Client: The target is a bacterial RelE/ParE family toxin from a type II toxin-antitoxin system. Where does our antibody Fv sit on it?

Target: MMKVSADKRIEQFLGKLPKEDKARVNRTVQFFKDKGFLLDERYLKKLTKSIWELRPGRVRLLFGVVNDEAVVVNGFIKKTQKTPKKEIDLALNRIKKYL

Starting Fv: VH: EVQLLESGPELVRLGASVKVSCKASGYTITDHYMYWVKQSHGKSLEWIGYIYPGTGDISYNQKFKGKATLTVDKSSSTAFMHLNSLTSEDSAVYYCARNGEFNWAEYSMEYWGQGTSVTVSS VL: DIVMTQAAPSVPVTPGESVSISCRSSKSLKNAAGQNYLYWFLQRPGQSPQLLIYRASDRYSGVPDRFSGSGSGTAFTLRISKVEAEDVGVYYCMQALQTPYTFGGGTKLDVK

The two are predicted to dock like this:
Amino acid sequence: MMKVSADKRIEQFLGKLPKEDKARVNRTVQFFKDKGFLLDERYLKKLTKSIWELRPGRVRLLFGVVNDEAVVVNGFIKKTQKTPKKEIDLALNRIKKYL
Amino acid sequence: EVQLLESGPELVRLGASVKVSCKASGYTITDHYMYWVKQSHGKSLEWIGYIYPGTGDISYNQKFKGKATLTVDKSSSTAFMHLNSLTSEDSAVYYCARNGEFNWAEYSMEYWGQGTSVTVSS
Amino acid sequence: DIVMTQAAPSVPVTPGESVSISCRSSKSLKNAAGQNYLYWFLQRPGQSPQLLIYRASDRYSGVPDRFSGSGSGTAFTLRISKVEAEDVGVYYCMQALQTPYTFGGGTKLDVK
């Protein structure tokens, strides 16, 4: 079972989500806790050597793994098929706090 | 506005049972963990356990296993705690408390009921 | 079970002064990522507890910035700068690293 936690800096983003998006986020995080990295590519994608993406509907959550804990460090609403470099760079910068 | 409204004070006899209710409003009860906490007079707080109404997941502090039973009625948005075989040590104020919307991201008992006083008399 | 200890059962304070309340745990409250699962609550007279600080140092929404949390591992401090008369009550620390979640014995802030 995968452990998941969040960086403080994504709390405002999560709190502002519409209720349907919040429910989908919670369901997808639960799937990831249960399946870990065996989770279907519809829900989980590797973006770089150290940054992964959970894909609950239109919401994207970027995380890095620290001592077998997935730390979610960035979140945004999908606007394009490809994850913007700026969001990946922000996640990379934020994950440094935990390394 | 999130509110947790607990049932009123209870005066009960030794050996009897009591059921404390916690009516939730302002959110969807199945989306959050509900925690229960005991506060004996002049003493600290003790965590009793939680129920996650969305899945029925329940966990108890071992100290309260067999003493407390947690349930939820989703249709009335009400959580319940049942205490059996009451002794004087069960006299306390009992709180329900809701965790955040994202138990993996917001780890807080940020909303508390007003407390239910249970007094066990001989 | 993780034992939480607040050594001072009460602290007297004069309005406008600063005060620190200590909390210790019987084991480290860090998760695998180094985050501290230590929480602070205030219970004012006749009221339910209210959340002040989560994860050792983060203020809950609406909590005045005169409240701050610090510490790591097994030792934590709640600091209240420029104490106000309404800050009277009992302050509890709690760990949420592992079940059962456990509380300190509380520290009463006696505002004169």
């Amino acid at each position: 079972m995968m452990k998941v936690s969040a960086d403080k800096r994504i709390e405002q983003f999560l709190g502002k989500l519409p209720k349907e998006d919040k429910a989908r986020v919670n369901r997808t995080v639960q799937f990831f806790k249960d399946k870990g990295f065996l989770l279907d590519e519809r829900y989980l994608k590797k973006l770089t050597k150290s940054i992964w993406e959970l894909r609950p509907g239109r919401v994207r959550l970027l995380f890095g793994v620290v001592n077998d804990e997935a730390v979610v460090v960035n979140g945004f609403i999908k606007k394009t098929q490809k994850t913007p470099k700026k969001e990946i760079d922000l996640a990379l910068n934020r994950i440094k706090k935990y390394l | 506005e999130v509110q947790l409204l607990e049932s009123g004070p209870e005066l009960v006899r030794l050996g009897a049972s009591v059921k404390v209710s916690c009516k939730a409003s302002g959110y969807t009860i199945t989306d959050h963990y509900m925690y229960w906490v005991k506060q004996s007079h002049g003493k600290s707080l003790e965590w009793i356990g939680y129920i996650y109404p969305g899945t029925g997941d329940i966990s108890y502090n071992q100290k309260f296993k067999g003493k407390a039973t947690l349930t939820v009625d989703k249709s009335s948005s009400t959580a319940f705690m049942h205490l059996n075989s009451l002794t004087s040590e069960d006299s306390a104020v009992y709180y329900c408390a809701r965790n955040g919307e994202f138990n993996w991201a917001e780890y807080s008992m940020e909303y508390w009921g007003q407390g239910t006083s249970v007094t066990v008399s001989s | 079970d993780i034992v939480m200890t607040q050594a001072a059962p009460s602290v007297p304070v004069t309005p406008g002064e600063s005060v620190s309340i200590s909390c210790r745990s019987s084991k480290s409250l860090k998760n695998a990522a180094g985050q501290n699962y230590l929480y602070w609550f205030l219970q004012r007279p006749g009221q339910s507890p209210q959340l002040l600080i989560y994860r050792a140092s983060d203020r809950y929404s609406g909590v005045p910035d005169r409240f701050s949390g610090s510490g790591s591992g097994t030792a934590f401090t709640l600091r209240i700068s420029k104490v106000e008369a309404e800050d009277v009550g009992v302050y509890y620390c709690m760990q949420a690293l592992q079940t059962p979640y456990t509380f300190g014995g509380g520290t009463k802030l006696d505002v004169k």

Consultant: It covers helices and adjoining strands, including a hydrophobic patch around V4, A6, L14 and V29. Both the structures and the outcomes come from computation, not experiment. Numbering runs sequentially along each chain. HC and LC mark the binder's heavy and light chains, and unmarked residues are the target's.

Client: HC D31, in CDR-H1, only grazes N26. What happens to binding if we go with HC D31->M?

Consultant: It is predicted to weaken. Methionine rests against R27, but perhaps an acid suits that basic neighbourhood better. We keep the starting design.

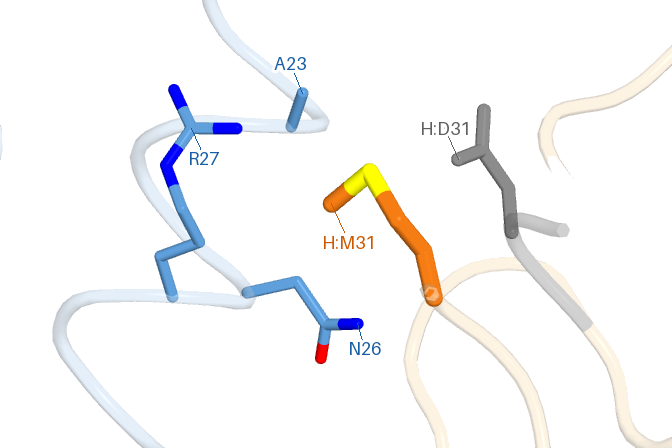
HC D31->M near A23, N26 and R27, with the old side chain gray, the new one orange and target residues blue. These views use one predicted model apiece and draw its polar contacts as dashes; the discussion ignores those that don't recur across predictions.

Client: LC G34, in CDR-L1, makes no lasting contact. Would LC G34->R likely compromise the binder's hold?

Consultant: Unlikely; the modelled hold tightens. Arginine hydrogen-bonds to the K97 backbone and lies against Y98, while LC A32 gains V66. Reaching the target's C-terminal end seems to outweigh a lost bond from LC Q35 to the A6 backbone. This becomes the best design so far.

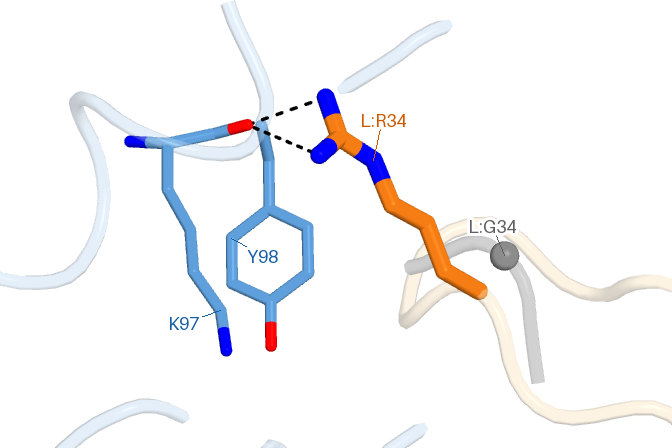
LC G34->R beside K97 and Y98, with the old binder overlaid on the new pose.

Client: LC R55, in CDR-L2, forms a salt bridge with E11. Suppose LC R55->S were introduced. What would happen?

Consultant: Binding is expected to weaken. Serine makes no stable contact, probably being too short, and LC R34 slips off Y98. The arginine stays.

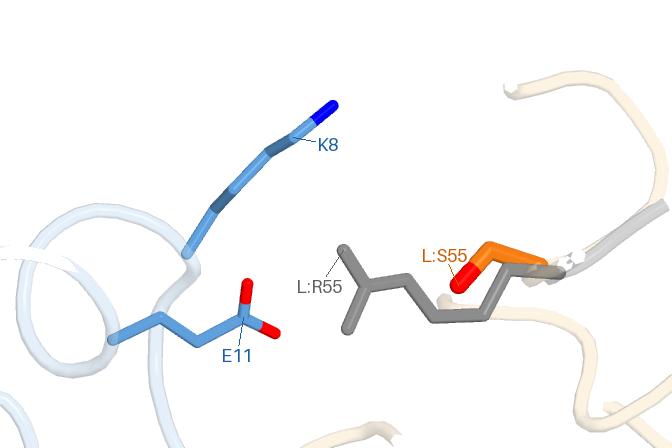
LC R55->S near K8 and E11.

Client: HC T55, in CDR-H2, rests against N26 and R27. What does HC T55->D do to binding?

Consultant: Predicted binding gets weaker. LC Q35 regains its bond, but the aspartate sits near D34, and the like charges probably repel. Threonine stays.

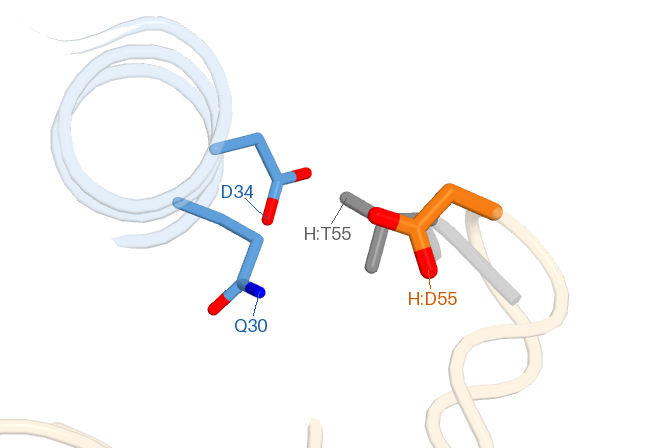
HC T55->D near Q30 and D34, with the old binder overlaid on the new pose.

Client: HC W104, in CDR-H3, touches V4, A6, L14, V25, V29, L61 and V72 and hydrogen-bonds to N26. LC A32 touches V66 and E69, bonding to E69 through its backbone. Would HC W104->Y with LC A32->K compromise the hold?

Consultant: Yes, severely, by prediction, and the complex cannot be modelled reliably. A hydroxyl may suit the hydrophobic patch poorly, or lysine may crowd CDR-L1, but this round cannot separate them. Neither is kept.

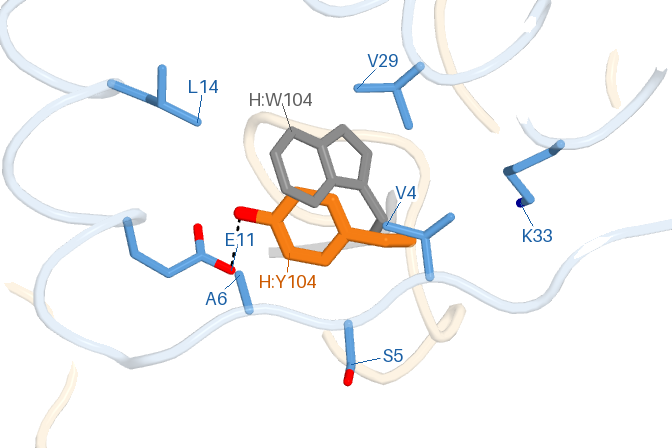
HC W104->Y among V4, A6, L14 and V29.

Client: HC Y52, in CDR-H2, leans on N26 and hydrogen-bonds to it. Suppose we introduce HC Y52->F?

Consultant: Expect little change in binding. The ring moves to Q30, HC T55 also gains Q30, and HC D31 gains A23 and N26, possibly offsetting the lost bond. Tyrosine stays.

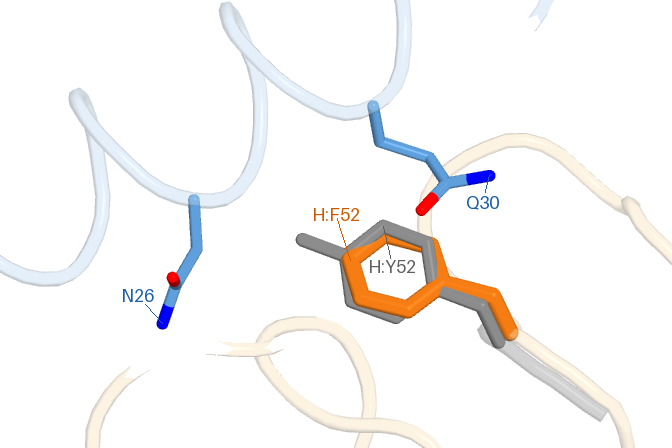
HC Y52->F beside N26 and Q30, with the old binder overlaid on the new pose.

Client: HC F102, in CDR-H3, lies against L14, K22, V25 and N26. What happens with HC F102->Q?

Consultant: Modelled binding weakens. Glutamine touches E11 and L14 and bonds to the E11 backbone, but HC E101 loses its salt bridge with K22. The ring probably covers this largely nonpolar spot better and steadies the loop, so we keep it.

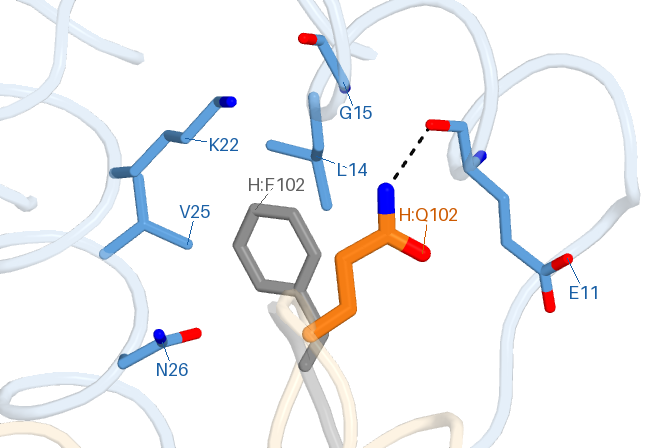
HC F102->Q among E11, L14, K22 and V25.

Client: HC Y52 still engages N26, and LC A33 touches Y98. Would HC Y52->L with LC A33->W loosen the hold?

Consultant: Yes, that is the prediction. Leucine meets Q30, and tryptophan spreads over S5, V71 and Y98. The contacts don't explain the loss or show which replacement causes it. Both are dropped.

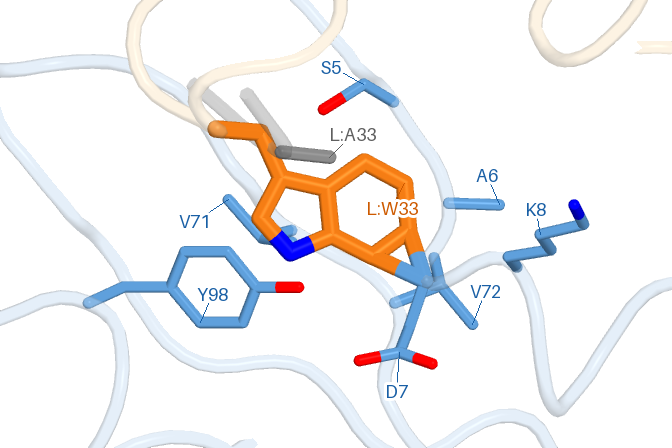
LC A33->W near S5, V71 and Y98.

Client: HC A105, in CDR-H3, just brushes A6, E11 and L14. Suppose HC A105->L were introduced?

Consultant: Binding is expected to improve. Leucine settles against A6, HC N103 gains N26 and HC Y33 bonds to K33, although HC F102 loses V25 and LC A33 loses Y98. The larger side chain probably fills spare room beside the hydrophobic patch. This is now the best design so far.

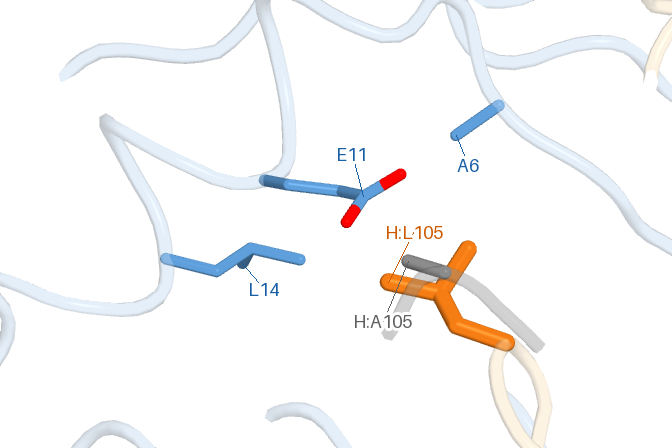
HC A105->L near A6, E11 and L14.

Client: HC W104 still fills that patch and bonds to N26. What happens if we go with HC W104->I?

Consultant: Predicted binding is roughly unchanged. Isoleucine keeps V4, A6, V29 and V72, while HC L105 shifts from A6 to E11 and L14. Together they seem to make up for the lost ring. Tryptophan stays in this round.

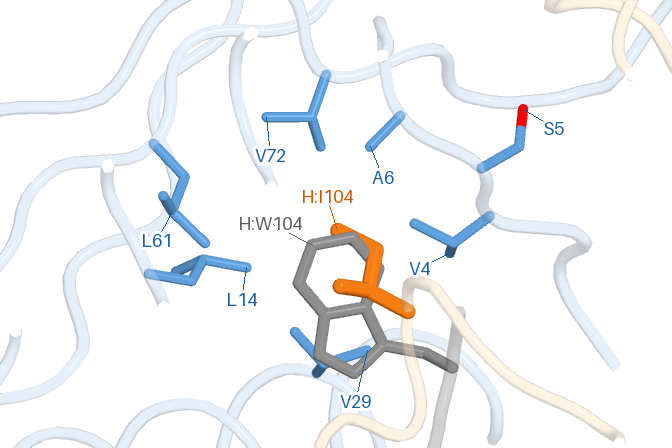
HC W104->I among V4, A6, V29 and V72.

Client: HC D57, in CDR-H2, sits close to D34, and HC W104 is as before. Would HC D57->S with HC W104->I compromise the hold?

Consultant: Unlikely; the predicted hold tightens. Serine hydrogen-bonds to Q30 and D34, HC Y33 gains contact with Q30, and isoleucine sits as it did last round. Since isoleucine alone changes little, the gain probably comes from trading charge repulsion for hydrogen bonds. Both enter the best design so far.

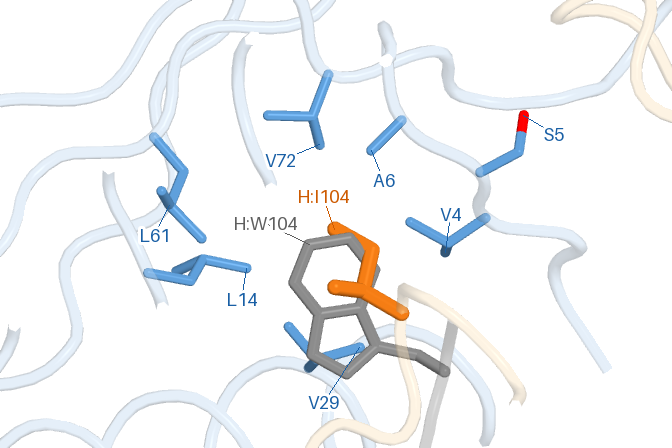
HC W104->I near V4, A6, L14, V29 and V72.

Client: HC N103, in CDR-H3, touches N26 and V29, bonds to the N26 backbone, and uses its own backbone to bond to N26 and K33. Suppose we make HC N103->D?

Consultant: Computed binding weakens. Aspartate forms a salt bridge with K33, but the other contacts go. Its side chain cannot donate a hydrogen bond to the N26 backbone, which may explain the loss. Asparagine stays.

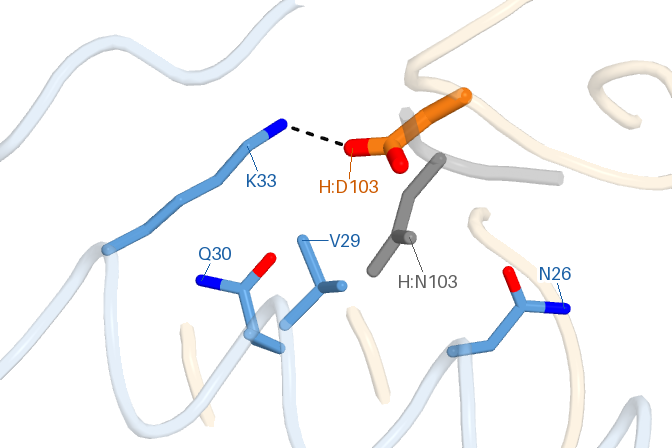
HC N103->D near N26, V29 and K33.

Client: HC Y52 now touches N26, R27 and Q30 and bonds to the R27 backbone. HC E101 has a salt bridge with K22 and a backbone bond to N26. What happens with HC Y52->R and HC E101->L?

Consultant: Binding is predicted to get weaker. Arginine touches K33 and pairs with D34, while leucine keeps the N26 bond and touches K22 without the salt bridge. Losing either the ring or the acid could be responsible. Neither replacement is kept.

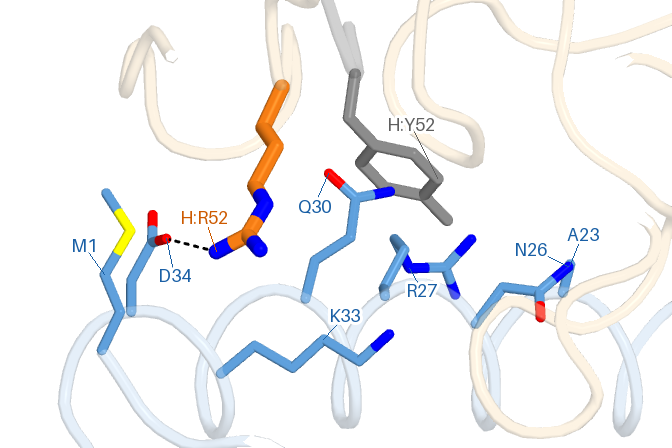
HC Y52->R near N26, R27, Q30, K33 and D34.

Client: HC L105 lies against E11 and L14, and LC R55 pairs with E11. Would HC L105->K with LC R55->Q compromise the hold?

Consultant: Yes, it is expected to. Lysine finds no lasting partner, glutamine only skims K8, and HC I104 loses V4 and V29. Lost hydrophobic contact and the lost salt bridge may both contribute. We drop both.

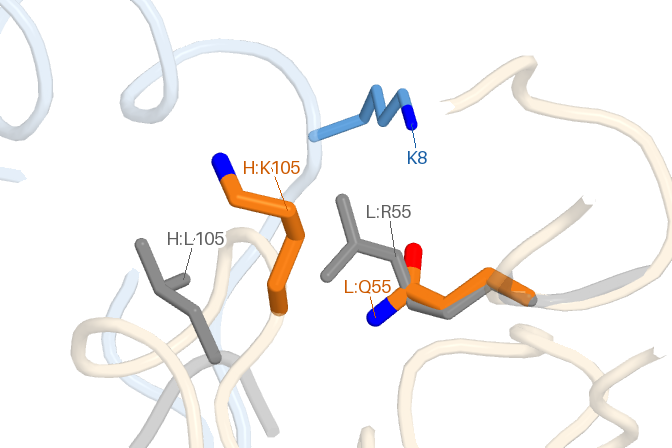
HC L105->K and LC R55->Q with K8, the old binder overlaid on the new pose.

Client: HC G54, in CDR-H2, grazes R27, and LC Y37, in CDR-L1, grazes S5. Suppose we introduce HC G54->Y with LC Y37->F?

Consultant: The prediction shows little change in binding. The new tyrosine rests on R27 and F31, phenylalanine stays clear of the target, and HC E106 pairs with K33 while HC D31 loses A23. Gains and losses may cancel, and neither replacement is kept.

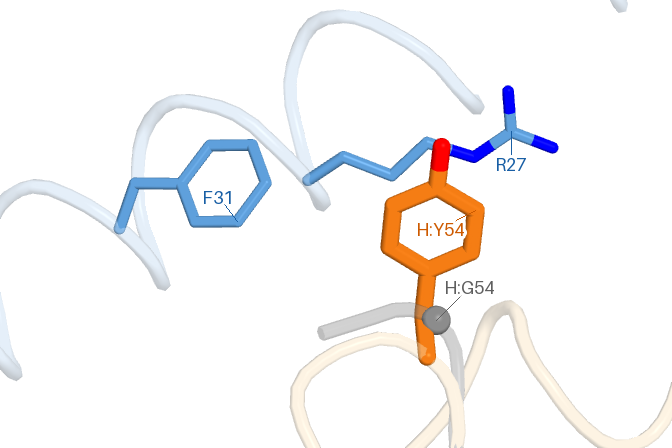
HC G54->Y beside R27 and F31.

Client: Which design is best overall?

Consultant: The one carrying LC G34->R, HC A105->L, HC D57->S and HC W104->I. It is predicted to bind far better than the start, with a confidently modelled interface.

Final Fv: VH: EVQLLESGPELVRLGASVKVSCKASGYTITDHYMYWVKQSHGKSLEWIGYIYPGTGSISYNQKFKGKATLTVDKSSSTAFMHLNSLTSEDSAVYYCARNGEFNILEYSMEYWGQGTSVTVSS VL: DIVMTQAAPSVPVTPGESVSISCRSSKSLKNAARQNYLYWFLQRPGQSPQLLIYRASDRYSGVPDRFSGSGSGTAFTLRISKVEAEDVGVYYCMQALQTPYTFGGGTKLDVK

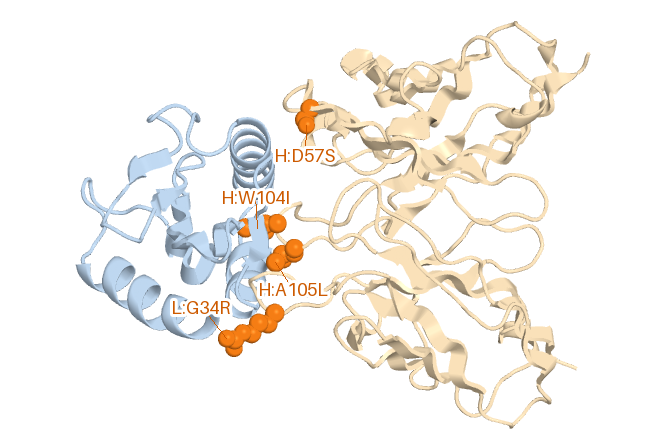
The whole final complex, with the target pale blue, the binder pale orange and side chains differing from the start as orange spheres.

Client: So what does this target want from a binder?

Consultant: The predictions favor a hydrophobic CDR-H3 tip: phenylalanine at HC 102, tryptophan or isoleucine at HC 104 and leucine at HC 105, covering V4, A6, L14, V29 and V72. Around it they favor asparagine at HC 103 for N26, an aromatic ring at HC 52, and small uncharged polar residues at HC 55 and HC 57 near Q30 and D34. Arginine suits LC 34, reaching K97 and Y98, and LC 55, pairing with E11. The modelled salt bridges from HC E101 to K22 and LC D58 to K8 complete the rim.

They disfavor acids near D34, a polar side chain in place of HC F102, and trading the hydrogen bonds of HC N103 for a salt bridge. Extra contacts alone do not ensure better predicted binding.